# Editing a nanobody against a bacterial SiaC family protein

The target, a SiaC family regulatory phosphoprotein domain-containing protein: MEKLYIKPTKSTPEINFDPEKRKLSIRGESYPENSFEFYNPIFKWLEDFFNEISDEEVIFEFEISYLNTSSTKSIMFILDILEEAYEENKKIKINWYYDEDNEFSYEIAENFMEDLNIPFEMIKK

The starting nanobody: QVQLQESGGGLVAAGGSLRLSCAASGNIDRFFILGWYRQAPGKERELVASIRTRRKRKYADSVKGRFTISRDNAKNTVYLAMASLKPEDTAVYYCAAVDMDSDYDDVFEFEPFDYWGQGTQVTVSS

In silico complex, binder last:
């Protein structure tokens, strides 16, 4: 499976998915005009990735400072892919990195965490 | 332009089963939430079941254990399987959807549905 790297822009985050290390990260801000267009290839990559792995641990890292409404929905779609894989006994851990001064990032992570059974750790930067 | 079209309604005896289908124009992967509402005569429209993205299902208490929502992405279709039907399930059933790109204030608390079907009648005789 090939690595997925998407360079950050002013309105879209960095995507850095390393399938060999099983370290996946999303970093930055997200408010593209068309969230589905940006995120749909990411959804498909993740589906293929979890279909290929077996019992190796996957670390998913978020370092998000802002999400508009449509990006929030897209992140929830990603989290549903992860939770589905977790329910199939894949080993997944989520690390959410936040700045103490960023109330948005902290609050949205808490909302996401409430819906998940995946081990979810909030990490102050 | 998204269109939602329900089918599969009809008359069924109490204790029976029925499966509603909702065909979407275009790719249903673009919908954040797909759901079923119903409205009985003289009553408010109420949520029956919804499925968020791929797996998070929500059901009205009155239908838990009897109804199952599912989606078939290859057919661009969402289903409501209804079992152990009761006369109080008699209503017009509506398919509804929330777009991934729709804009509203609070994605966690309020889910205004962007698209609605025309409805299909389900009548459960005693």
């Amino acid at each position: 499976m090939e690595k997925l790297y998407i360079k950050p822009t002013k309105s879209t985050p960095e995507i850095n998915f390393d399938p060999e290390k099983r370290k996946l990260s999303i970093r930055g801000e997200s408010y593209p005009e068309n969230s589905f267009e940006f995120y749909n290839p990411i959804f498909k990559w993740l589906e293929d990735f979890f279909n290929e792995i077996s019992d190796e641990e996957v670390i998913f890292e978020f370092e998000i400072s802002y999400l508009n409404t449509s990006s929030t929905k897209s992140i929830m779609f990603i989290l549903d892919i992860l939770e589905e894989a977790y329910e199939e006994n894949k080993k997944i851990k989520i690390n959410w990195y936040y700045d103490e001064d960023n109330e948005f990032s902290y609050e949205i992570a808490e909302n996401f965490m409430e819906d998940l059974n995946i081990p979810f750790e909030m990490i102050k930067k | 332009q998204v269109q939602l079209q329900e089918s599969g309604g009809g008359l069924v005896a109490a204790g029976g089963s029925l499966r509603l289908s909702c065909a979407a124009s275009g790719n249903i992967d673009r919908f954040f939430i797909l759901g079923w509402y119903r409205q009985a005569p003289g009553k408010e429209r109420e949520l029956v079941a919804s499925i968020r993205t791929r797996r998070k299902r929500k059901y009205a208490d009155s239908v838990k254990g009897r109804f199952t929502i599912s989606r078939d992405n290859a057919k661009n279709t969402v289903y409501l399987a209804m079992a152990s039907l009761k006369p109080e399930d008699t209503a017009v059933y509506y398919c509804a959807a929330v777009d991934m790109d729709s804009d509203y204030d609070d994605v966690f608390e309020f889910e205004p549905f962007d698209y609605w079907g025309q409805g299909t009648q389900v009548t459960v005789s005693s």

The site was mostly helical. On the target, it combined hydrophobic residues (F36, F43, M76, F77, I81), an acidic group (E47, D80, E84, D115), lysines K44 and K73, and a polar stretch from N68 to S70.

Every gain, loss or tie described here is a computational estimate, as is every structure. Numbering is sequential along each chain, with no antibody scheme. Each candidate was built from and compared with the working design, meaning the best one up to that point.

## Y104R

The nanobody's Y104, in CDR3, hydrogen-bonded through its backbone to target T69. With arginine there, predicted binding was about the same, so the edit was not kept. R104 only grazed target T69 and K73, suggesting that little depended on the tyrosine ring.

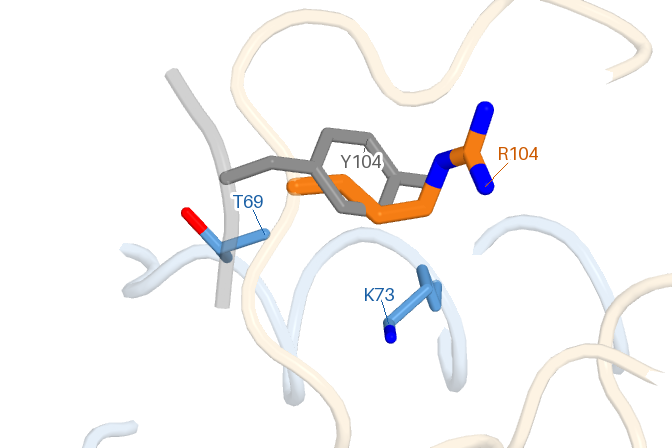
Y104R beside target T69 and K73, with the old side chain gray, the new one orange and target residues blue. Dashes in these pictures mark polar contacts in a single prediction; some don't hold up in repeat predictions, and the text doesn't count them.

## F108L

F108 in CDR3 lay against target T72, M76, I108, N111 and F112. The predicted effect of leucine was neutral, and the working design stayed put. L108 made no lasting contact, although binder N27 picked up target F36 and N40. That may have compensated, but the contacts do not clearly explain the tie.

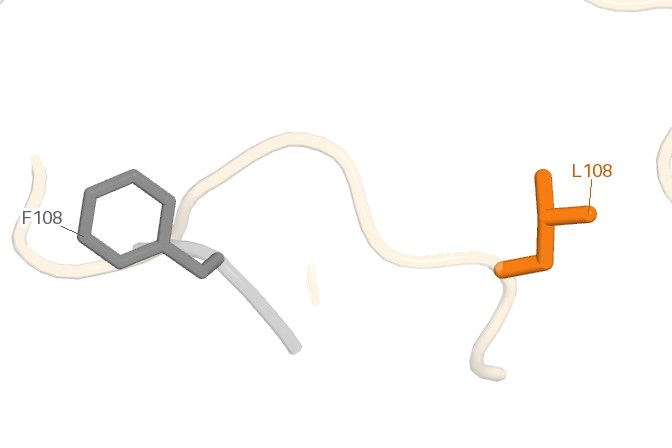
F108L, with the old binder laid onto the new pose and no target residue near enough to draw.

## R54D

In CDR2, R54 formed salt bridges with target E47 and E84 and rested on F77. The aspartate candidate was predicted to bind much more weakly and was dropped. It had no reliable pose, plausibly because a negative charge would be repelled by the target's acidic group.

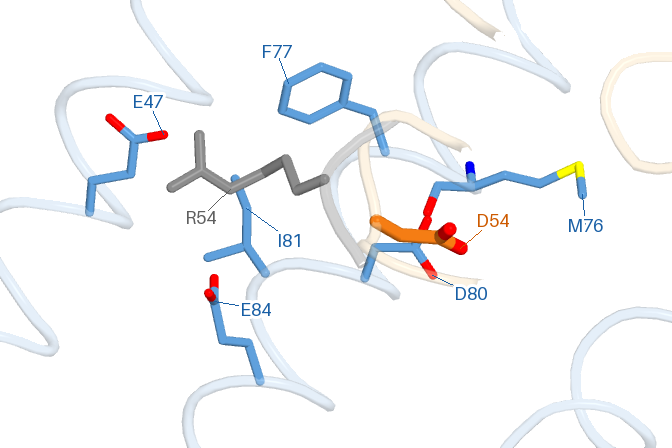
R54D laid onto the earlier pose, with target E47, M76, F77, D80, I81 and E84.

## R52A

R52, also in CDR2, touched target M76 and formed a salt bridge with D115. Alanine had a negative predicted effect, so arginine stayed. A52 held no consistent contact, probably because a methyl group could neither reach those residues nor pair with an acid.

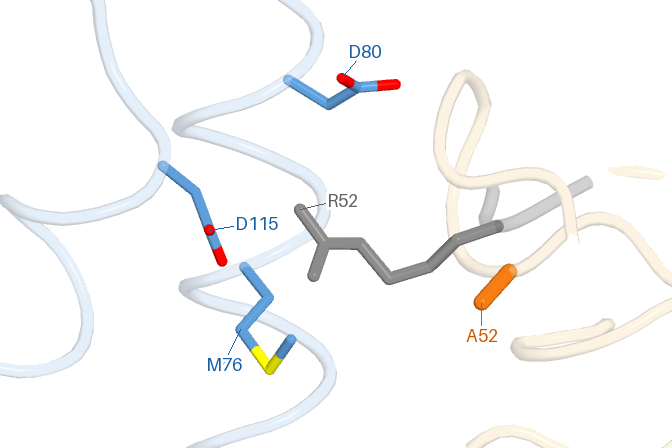
R52A with target M76, D80 and D115.

## M100K and S102R

In CDR3, M100 nestled against target F43, K73, S74 and F77. Both M100 and S102 made backbone hydrogen bonds to target K73, and the serine side chain added another. Together, the edits had a strongly negative predicted effect and were discarded.

No dependable pose emerged. Positive charges near a target lysine and a hydrophobic patch seem a poor match, but neither edit was tested alone.

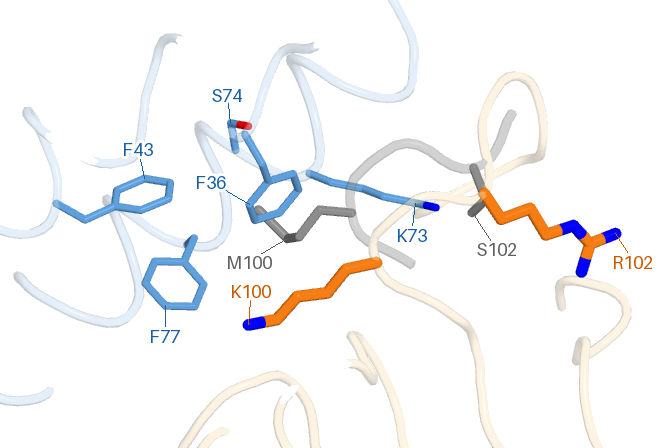
M100K and S102R with target F36, F43, K73, S74 and F77.

## D101H

CDR3's D101 hydrogen-bonded to the backbone of target S35 and F36. Much weaker binding was predicted for histidine, which was not kept. The candidate could not be placed with confidence. A small carboxylate suits exposed backbone NH groups, and the bulkier ring likely could not reproduce that geometry.

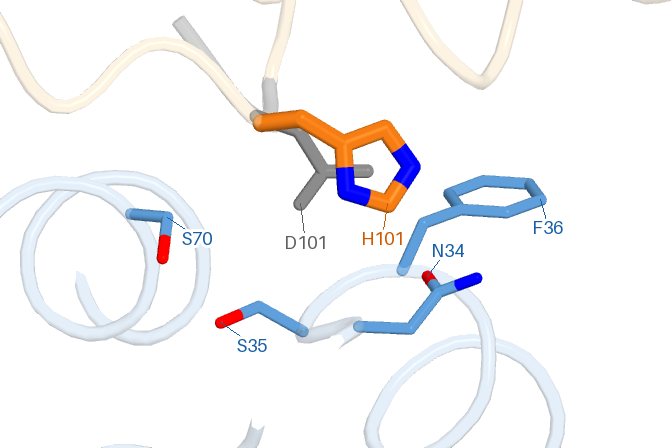
D101H with target N34, S35, F36 and S70.

## F32I

F32 in CDR1 leaned on target K73 and M76. The isoleucine version was predicted to bind more weakly, leaving the working design unchanged. I32 touched the same residues, so the contacts alone do not explain the drop. A flat ring may cover those flexible side chains better than a branched group.

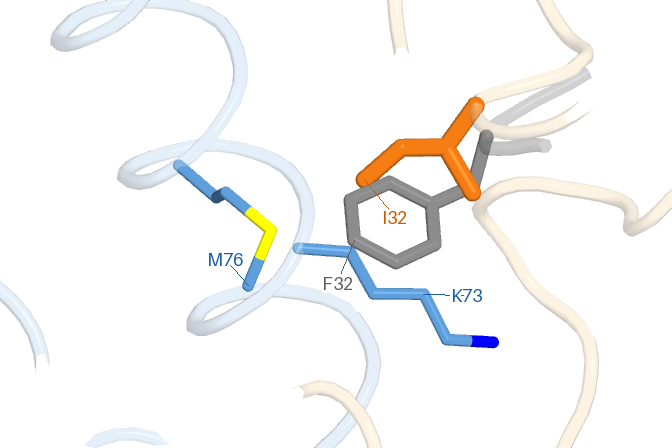
F32I with target K73 and M76.

## R54Y and D99Y

This candidate replaced R54, with its bridges to target E47 and E84, and CDR3's D99, whose backbone bonded to target K73. The predicted effect was negative, and neither edit was carried forward.

Y99 kept the backbone bond, but Y54 merely brushed target E84. Binder R52 and R55 also lost their bridges to target D115 and D80, respectively. The rings may have disturbed their neighbors, though the cost cannot be assigned to either one.

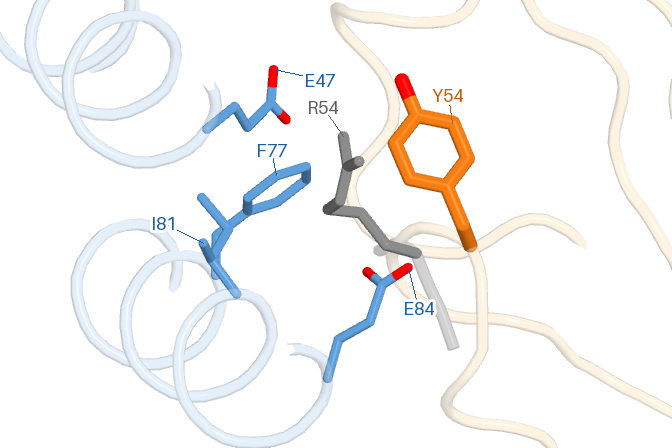
R54Y with target E47, F77, I81 and E84.

## R30P

R30 in CDR1 rested against target F36. With proline, the nanobody was predicted to bind far more weakly, so the edit was dropped. There was no trustworthy pose to inspect. Proline could have both removed the long side chain covering the ring and distorted the loop.

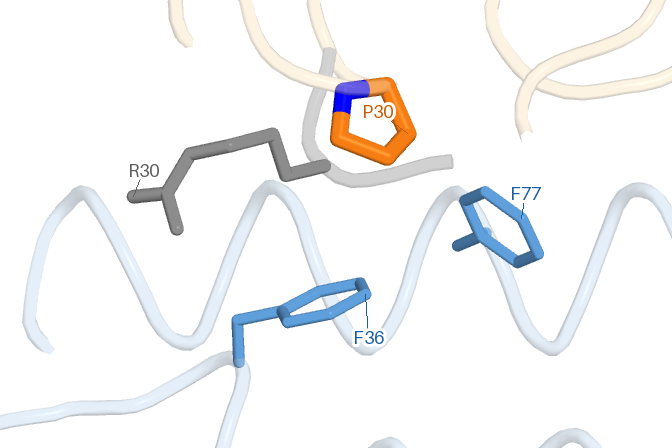
R30P with target F36 and F77.

## M100Q

Here M100, which contacted target F43, K73, S74 and F77, was changed alone. Glutamine gave weaker predicted binding and was set aside. Q100 still touched target F43 and hydrogen-bonded to S74, but lost K73 and F77, while binder R54 lost its bridge to target E84. A polar amide was probably a poor filler for this partly aromatic pocket.

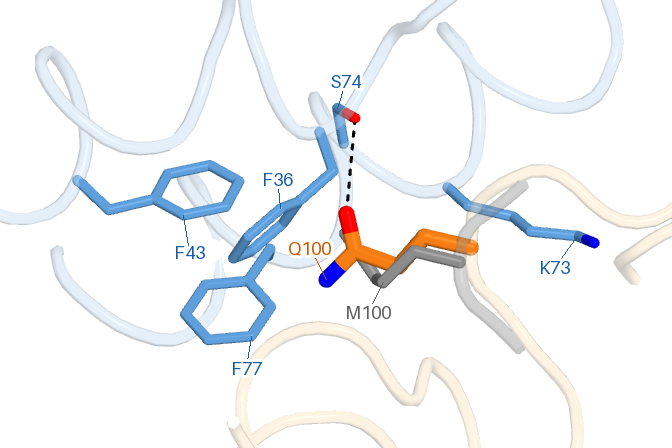
M100Q with target F36, F43, K73, S74 and F77.

## R54L

Leucine replaced the arginine that bridged target E47 and E84 and lay on F77. This candidate was predicted to bind more tightly and became the working design.

L54 sat against target F77, D80, I81 and E84, with a backbone hydrogen bond to D80. Binder N27 also gained contacts with target F36 and N40. The salt bridges had evidently been dispensable. Compact hydrophobic packing may suit this spot better, since exposed ion pairs compete with water.

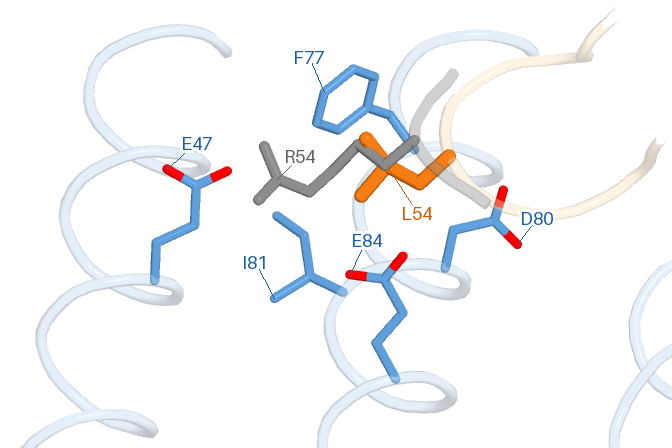
R54L with target E47, F77, D80, I81 and E84.

## N27S and D99K

N27 in CDR1 now touched target F36 and hydrogen-bonded to N40, while D99 only skimmed target K73. The pair of edits had a negative predicted effect and was not kept.

Neither new residue held a contact, the pose shifted, and binder T53 lost its hydrogen bond to target D80. Serine's shorter reach or a lysine near target K73 could have been responsible.

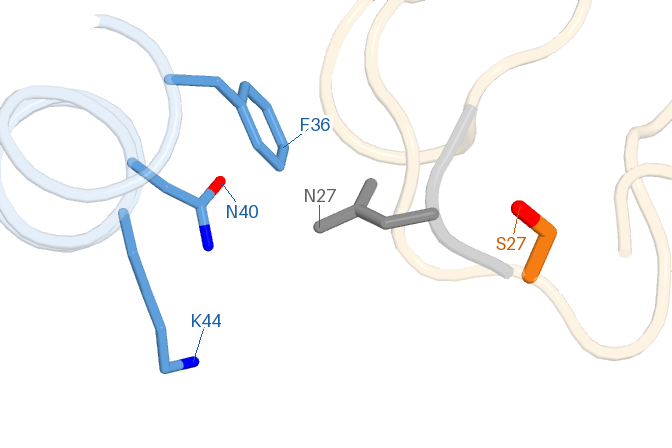
N27S with target F36, N40 and K44.

## R55G

R55 in CDR2 lay along target D80, E83 and E84, formed a salt bridge with D80, and bonded to the backbone of D115. For glycine, the predicted effect was strongly negative, so arginine remained. G55 had no stable contact. The edit probably removed a key partner for the acidic group and may also have loosened the loop.

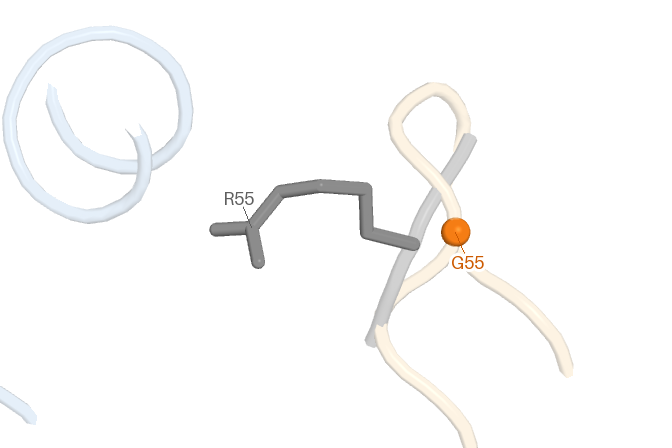
R55G, with the old binder laid onto the new pose and no target residue within drawing range.

## D29E

D29 in CDR1 touched target F77 and sat close to the like-charged E47. Tighter binding was predicted for glutamate, making this the new working design.

E29 formed a salt bridge with target K44, so one extra methylene apparently traded repulsion for attraction. Binder R52 and R55 gained bridges to target D80 and E47, respectively, while N27 lost its contacts and L54 slipped off target F77.

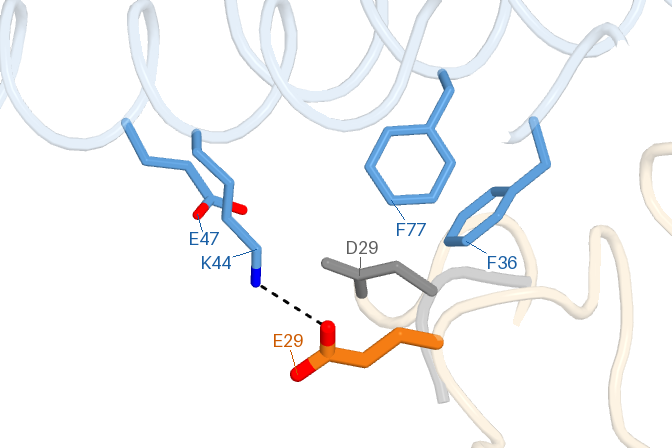
D29E with target F36, K44, E47 and F77.

## T53S and D103E

T53 in CDR2 touched target F77 and D80 and hydrogen-bonded to the latter. D103 in CDR3 scarcely reached target T69 and S70. The predicted effect was positive, and both edits entered the working design.

S53 preserved threonine's contacts, and binder L54 returned to target F77. E103 hydrogen-bonded to target N68, T69 and S70, including the backbone of the last two. Its longer reach is a plausible explanation, but the edits were never separated.

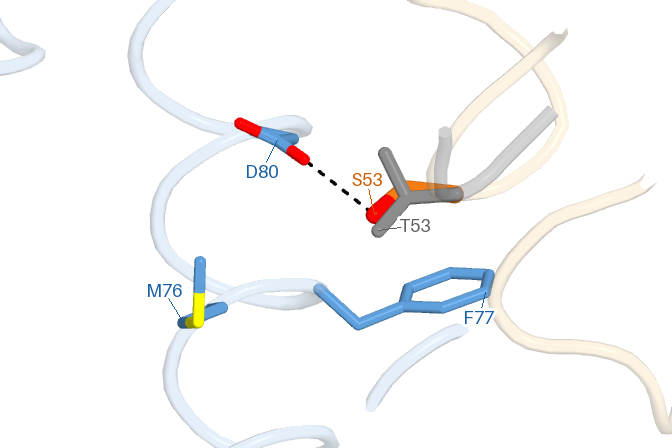
T53S with target M76, F77 and D80.

## R30E and R52N

R30 still lay on target F36, and R52 now bridged target D80 and D115. The double edit was predicted to bind much more weakly and was dropped. No convincing pose was found. Losing R52's charge pairing or adding an acid beside target F36 could each have contributed.

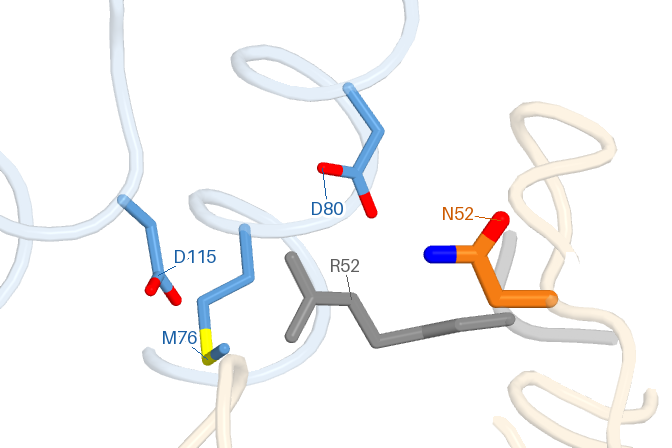
R52N laid onto the earlier pose, with target M76, D80 and D115.

## The overall best design

The best design carried D29E, T53S, R54L and D103E. It had a confidently modelled interface and was predicted to bind much more tightly than the start.

Its sequence: QVQLQESGGGLVAAGGSLRLSCAASGNIERFFILGWYRQAPGKERELVASIRSLRKRKYADSVKGRFTISRDNAKNTVYLAMASLKPEDTAVYYCAAVDMDSEYDDVFEFEPFDYWGQGTQVTVSS

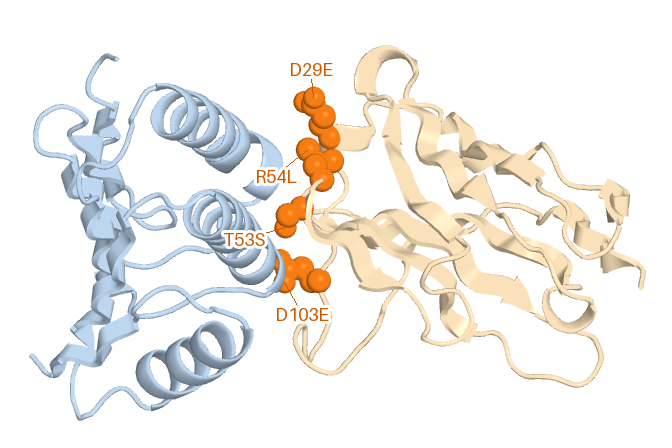
The final complex, with the target pale blue, the binder pale orange and the side chains that differ from the start as orange spheres.

## What this target wants

The predictions favor hydrophobic side chains in the middle of the site: binder M100 among target F36, F43 and F77, L54 on target F77, and an aromatic F32 over target K73 and M76. Binder R30 should keep its cover on target F36.

Around that core, they favor arginines at binder positions 52 and 55 facing the target's acids, and E29 reaching target K44. Hydrogen bonds complete the modelled interface, from binder S53 to target D80, D101 to the target S35–F36 backbone, S102 to target K73, and E103 to target N68–S70. Support for S53 and E103 came only as a pair. Binder positions 104 and 108 each tolerated the one substitution tried.

The predictions argue against an acid at binder position 54, polar or charged residues at 100, histidine at 101, proline at 30, and stripping the side chain from 52 or 55.